# A nanobody against a DUF86 domain-containing protein

A helical glutamate, flanked by other acidic residues and a nonpolar patch, marked the nanobody site on this DUF86 domain-containing protein from a Gemmatimonadota bacterium. All structures and effects on binding came from computational prediction, and none was measured.

Target sequence: MGADFSNLLLELDQLESELEAIRVVVDEGQEMYAAAPTAREAALRHLEMAMRHVLDSAWSLIEESQWEEPEDGLDAIEILAEEDVLPGPLAVSLIGLAEYATEHGESAGWDADAEESYERLSEAVDSLAEYQEYLHQYLKELG

Starting nanobody: QVQLQESGGGLVQPGGSLRLSCAASGTDVGRSAMGWYRQAPGKERELVASILGRSKLWYAESVEGRFTISRDNVKNTLYLQMNSLKPEDTAMYYCRDIRRNSWGQGTQVTVSS

The predicted pose of the binder on its target:
């Protein structure tokens, strides 16, 4: 096939690195997370980076598949759901996480509720792992 | 500023029907990713149905075939038609604009004889 998934695969590799950094923080537990403001800030930065890789990899798949160009990165997630690359609940979760990461990644000052941000990072660990699985499975089916 | 107002909840017998409405302002329901969630006492809020900006539908297994999500772009309103209601459908139902992360205040649905 003439499609070149090199950029997509690079984005997925970088996403995996961010996911593992988040997972380490989540796996240490809510109590440790709440007591460690530096670790909280770093984890939210990893979430922001992870969500950028999700959006960029979704966009790359759309381009290589020659589907309609997305209006923005969140529309790229919707296109993947429409093409049945992603199930609906995963798309909903990723859309919400992307908006959350934007709100807290570039906001003035650190002000995220430790309980809320821990729950969001925990959701992200699951949703990012699922995204990886669905994307890799889809690429395998094309091959 | 997104504002969402749910209505249409109430008390209904098992097997009955209700139609929930979510009137929206500050957002375009026809272009937004929208969802209906529910929260039963002592449980976490769960997604029941969603309609994405491109109109892709999704339903939780527990309600598929009984519930229908839809929208009226002229009235800027999201709907949830609930048929064949069961006691386990008893919950507070919430409308959400997923992209804007905006929630309504909820409307109570109680299925009881």
């Amino acid at each position: 096939m003439g499609a070149d998934f090199s950029n997509l695969l690079l984005e997925l590799d970088q996403l995996e690195s961010e996911l593992e950094a988040i997972r380490v923080v989540v796996d240490e537990g809510q109590e440790m997370y709440a007591a460690a403001p530096t670790a909280r800030e770093a984890a939210l930065r990893h979430l922001e980076m992870a969500m950028r890789h999700v959006l960029d990899s979704a966009w790359s798949l759309i381009e290589e598949s020659q589907w309609e160009e997305p209006e923005d990165g969140l529309d790229a997630i919707e296109i993947l759901a429409e093409e049945d690359v992603l199930p609906g609940p995963l798309a909903v979760s990723l859309i919400g996480l992307a908006e959350y990461a934007t709100e807290h990644g570039e906001s003035a000052g650190w002000d995220a509720d430790a309980e809320e941000s821990y729950e969001r990072l925990s959701e992200a660990v699951d949703s990012l792992a699922e995204y990886q699985e669905y994307l890799h499975q889809y690429l395998k089916e094309l091959g | 500023q997104v504002q969402l107002q749910e209505s249409g909840g109430g008390l209904v017998q098992p097997g009955g029907s209700l139609r929930l409405s979510c009137a929206a302002s500050g957002t375009d329901v026809g272009r937004s990713a929208m969802g209906w969630y529910r929260q039963a006492p002592g449980k976490e809020r769960e997604l029941v149905a969603s309609i994405l900006g491109r109109s892709k539908l999704w339903y939780a297994e527990s309600v598929e075939g009984r519930f229908t999500i839809s929208r009226d772009n002229v009235k800027n309103t999201l709907y949830l038609q609930m048929n064949s209601l069961k006691p386990e459908d008893t919950a507070m139902y919430y409308c959400r604009d997923i992209r804007r992360n905006s929630w309504g205040q909820g409307t109570q649905v109680t299925v009881s004889s």

Numbering is sequential along each chain rather than by an antibody scheme. All mutations were in the nanobody, and each design was compared with the template, the best sequence up to that point.

## CDR2 and CDR3 around the central glutamate

S55T with L57I, both in CDR2, was predicted to be very harmful. Neither original residue had a steady target contact, and T55 added a hydrogen bond to target E82. However, binder R54 lost its packing and backbone hydrogen bond with target E78, and binder L47 left target V92, suggesting that the loop sat less well.

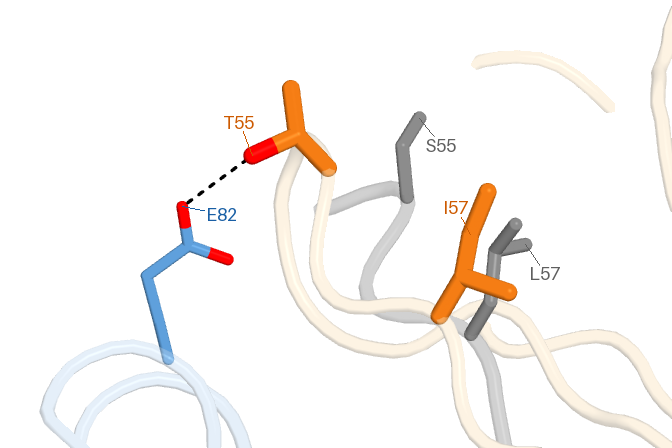
S55T and L57I near target E82, with old side chains gray, new ones orange and target residues blue. Here and below, any dashes link polar atoms that lie close in one sampled model; the discussion ignores those that don't recur across predictions.

For R99W in CDR3, the predicted effect was severely harmful. The arginine had formed a salt bridge with target D72 and packed against target L74, whereas the tryptophan design could not be placed reliably. The bulky indole may have fitted this spot poorly.

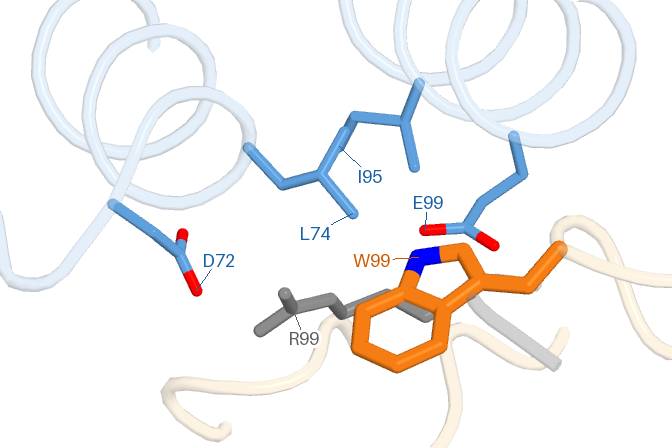
R99W with target D72, L74, I95 and E99.

The CDR2 pair S50Y and L52R was predicted to do substantial harm. S50 had only grazed target V92, and L52 had rested on target E78. Y50 now packed on V92, and both new residues made polar contacts with E78. The nanobody shifted, however, losing salt bridges from its R31 and R54 to target E71 and E68, respectively, and the backbone bond from its G53 to E78. These losses apparently outweighed the gains.

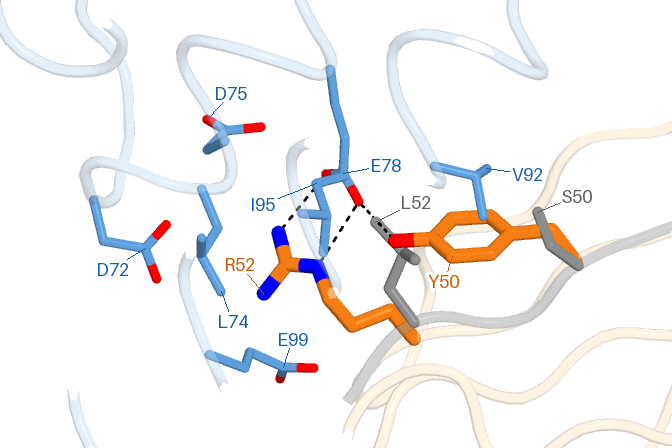
L52R and S50Y near target L74, E78 and V92, with the old binder laid onto the new pose.

## The nonpolar patch and the edges of the site

Combining W58H in CDR2 with I98E in CDR3 was predicted to be highly harmful. W58 had covered target G88 and P89, but histidine kept only P89. Likewise, I98 had covered target V92 and I95, but glutamate kept only V92. A smaller ring and a charge probably suited this nonpolar surface poorly.

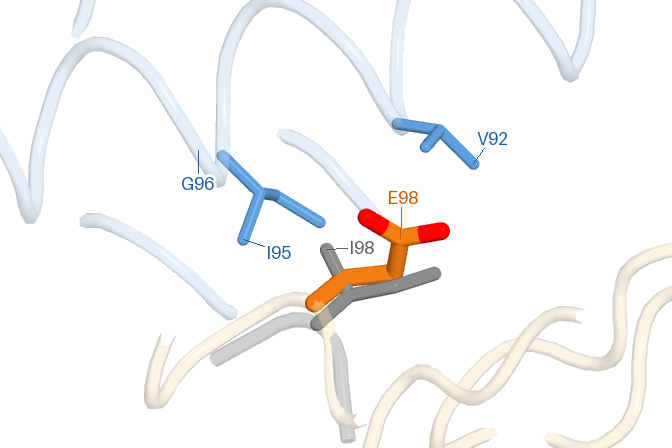
I98E with target V92, I95 and G96.

S55N with I98H was predicted to be helpful. N55, like the serine, made no steady contact, while H98 preserved the packing on target V92 and I95. Binder N101 gained a hydrogen bond to target R120, although binder L47 lost V92. Neither mutation could be credited alone, and the pair became the template.

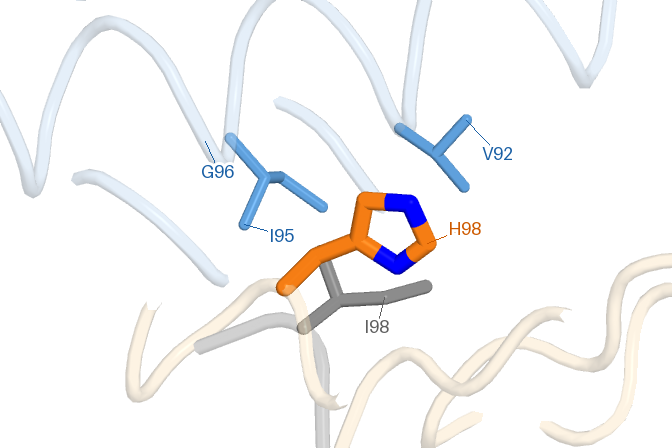
I98H with target V92, I95 and G96.

S50G in CDR2 and R96N in CDR3 together had a strongly harmful predicted effect. S50 had made only marginal contact, and R96 had lain near the like-charged target R120. Although that potential repulsion was removed, no dependable binding mode emerged, which the old contacts did not explain.

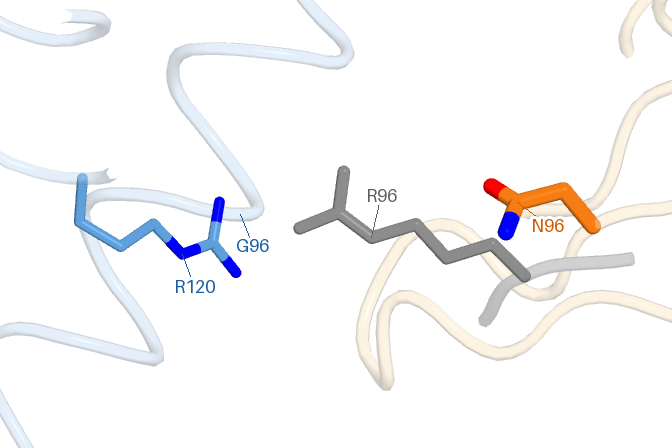
R96N with target G96 and R120.

K56M in CDR2 was predicted to be very harmful. The lysine had formed a salt bridge with D84 in a target loop, and with methionine the complex became uncertain. Because methionine is similarly long but neutral, the charge was probably what mattered.

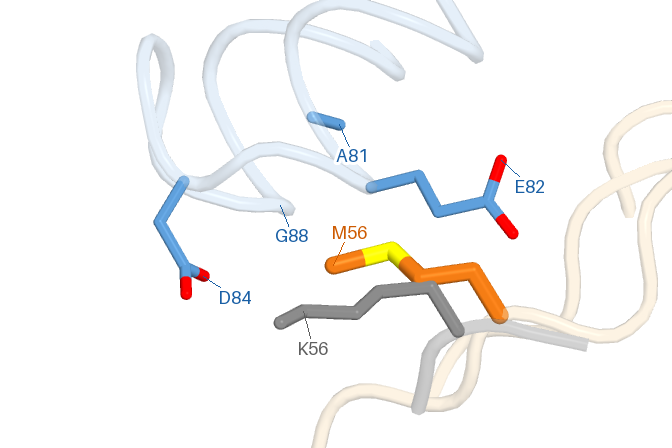
K56M with target A81, E82, D84 and G88.

## CDR2 and CDR3 at the acidic cluster

For L52F with R99E, the prediction was again one of severe harm. L52 had packed on target E78, and in this template R99 formed salt bridges with both D72 and E78. The new design had no well-defined placement. A carboxylate would be expected to repel those acids, though the larger phenylalanine may also have interfered.

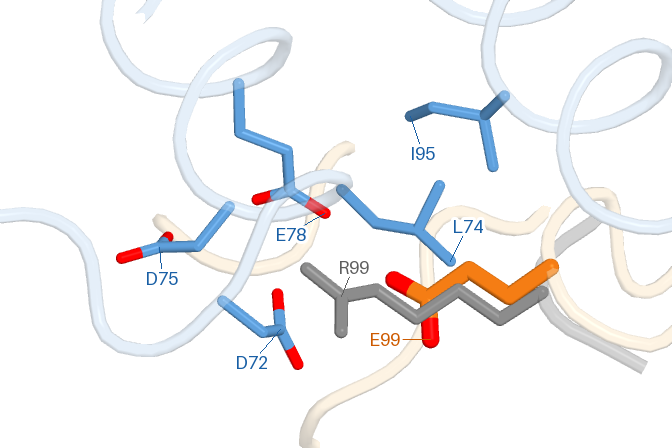
R99E near target D72, L74 and E78, with the variant laid onto the earlier design's pose.

R99Y was predicted to help, and it entered the template. Tyrosine gave up the salt bridges but packed against target L74, E78 and I95 and hydrogen-bonded to E78. Positive charge was thus dispensable here. A phenol seemed to match this mixed surface, offering a smaller ring than tryptophan and a hydroxyl able to pair with the carboxylate.

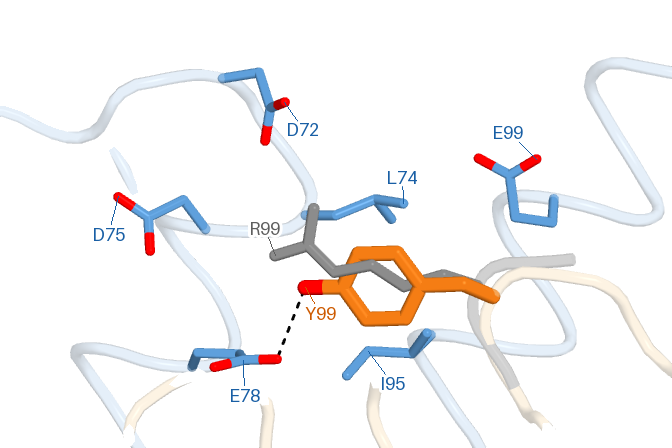
R99Y with target D72, L74, E78 and I95.

The adjacent CDR2 mutations G53Y and R54G were predicted to be extremely harmful. Both original residues had made backbone hydrogen bonds to target E78. R54 had also formed salt bridges with target E68, D75 and E82 and packed on E78, I79 and E82. Losing this side chain plausibly explained why no convincing complex formed, but the tyrosine's share was unknown.

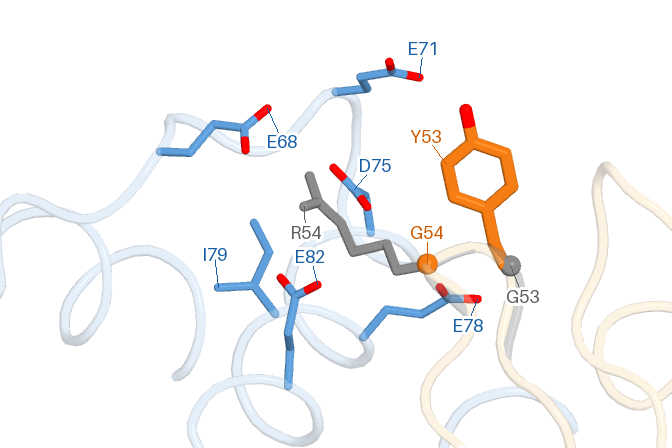
R54G and G53Y near target E68, D75, E78 and E82, with the variant laid onto the earlier design's pose.

A design with S50G and Y99Q was predicted to be markedly harmful. G50 lost the serine's faint contact with target V92. Q99 retained target L74 and I95 but neither packed on nor bonded to E78, and binder N101 lost its contacts with target G96. This was consistent with a role for the phenol, although S50G had also featured in an earlier unfavorable design.

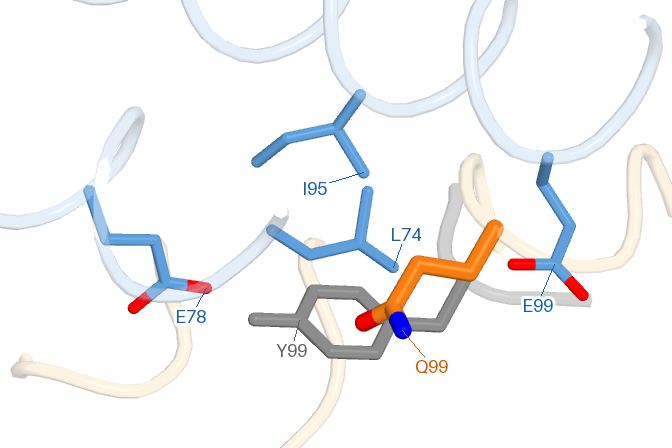
Y99Q with target L74, E78, I95 and E99.

Introducing R54N and W58N into CDR2 was predicted to cause major harm, and the nanobody's position became unreliable. A short, neutral amide could presumably replace neither the arginine's salt bridges in the acidic cluster nor the tryptophan's cover of target G88 and P89.

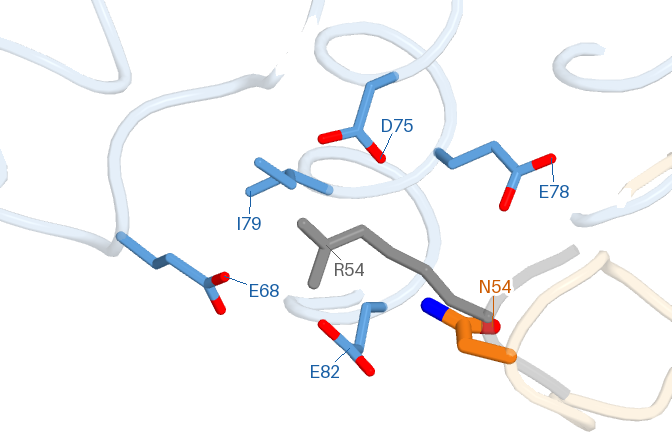
R54N near target E68, D75, E78 and E82, with the variant laid onto the earlier design's pose.

## The base of CDR3 and its CDR1 and CDR2 neighbors

G53N in CDR2 with R96K in CDR3 was predicted to be helpful, and both were carried forward. N53 kept the backbone hydrogen bond to target E78, and K96 remained close to the like-charged target R120. These unchanged contacts did not reveal which mutation helped, or why.

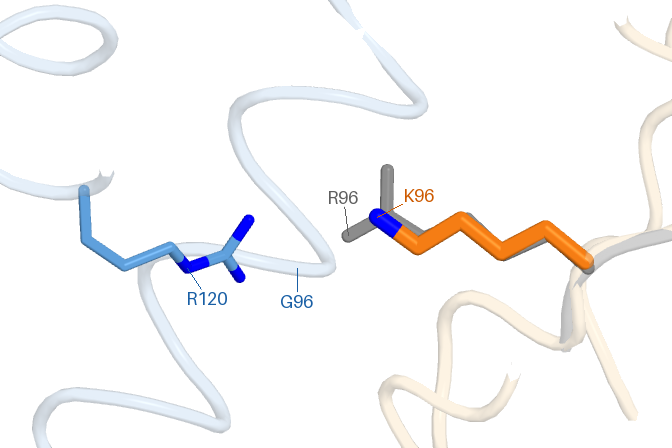
R96K with target G96 and R120.

The charge reversal K96E was predicted to be harmful. It removed the like-charge pairing with target R120, but glutamate made no steady contact in its place. Packing changes elsewhere were mixed, including the loss of binder R54's packing on target E82. Positive charge at position 96 may have suited the acidic target overall, which would also fit the earlier result with asparagine.

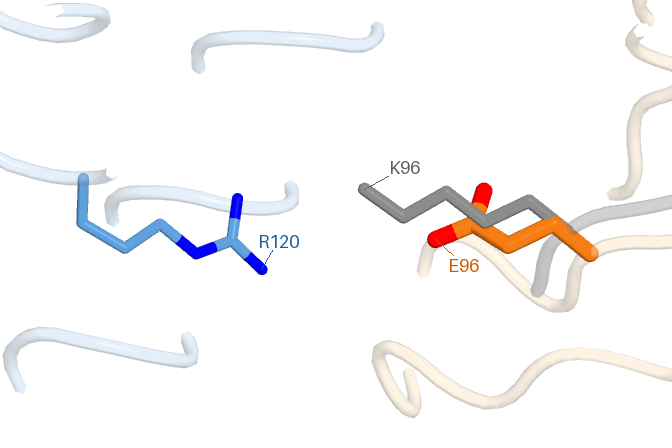
K96E with target R120.

A33R in CDR1 was predicted to be strongly harmful. The alanine had just brushed target E78 and I95, and the arginine design could not be positioned with confidence. Despite the nearby acid, there was probably too little room for a long side chain.

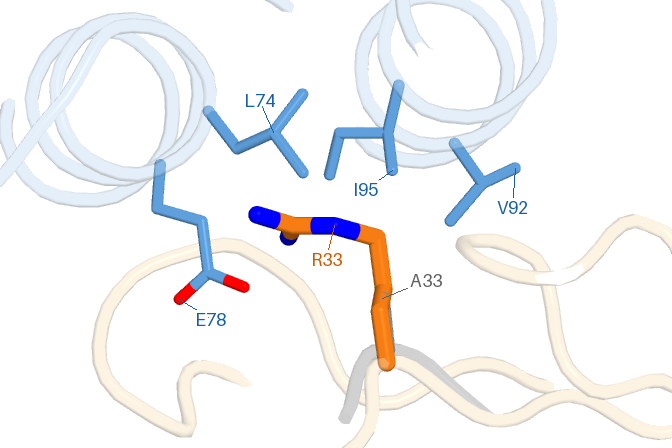
A33R near target L74, E78, V92 and I95, with the variant laid onto the earlier design's pose.

## The assembled interface

The best design carried G53N, S55N, R96K, I98H and R99Y. Its interface was modelled with confidence, and its predicted binding was far better than that of the starting nanobody.

Final nanobody: QVQLQESGGGLVQPGGSLRLSCAASGTDVGRSAMGWYRQAPGKERELVASILNRNKLWYAESVEGRFTISRDNVKNTLYLQMNSLKPEDTAMYYCKDHYRNSWGQGTQVTVSS

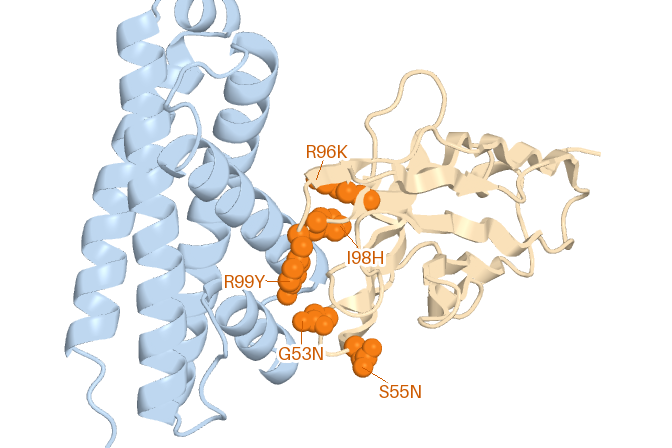
The final complex, with the target pale blue, the binder pale orange and side chains that differ from the start as orange spheres.

Overall, the predictions favored a binder that surrounded target E78 with packing from L52, backbone hydrogen bonds from positions 53 and 54, and a tyrosine at 99 that also reached target L74 and I95. They favored positive side chains at the acidic sites, with R54 facing target E68, D75 and E82 and K56 facing D84, as well as a basic residue at 96. The less polar surface was best served by a broad ring at 58 over target G88 and P89 and a histidine at 98 against V92. In the target's direction from CDR3, binder N101 added hydrogen bonds to G96 and R120.

The predictions disfavored neutralizing position 56, tryptophan at 99, arginine at 33 and glutamate at 96. With less certainty, because the mutations came in pairs, they also argued against replacing R54, shrinking W58, changing S50 or L52, and placing acids at 98 or 99. New polar contacts were not enough when they came at the expense of the existing arrangement around target E78.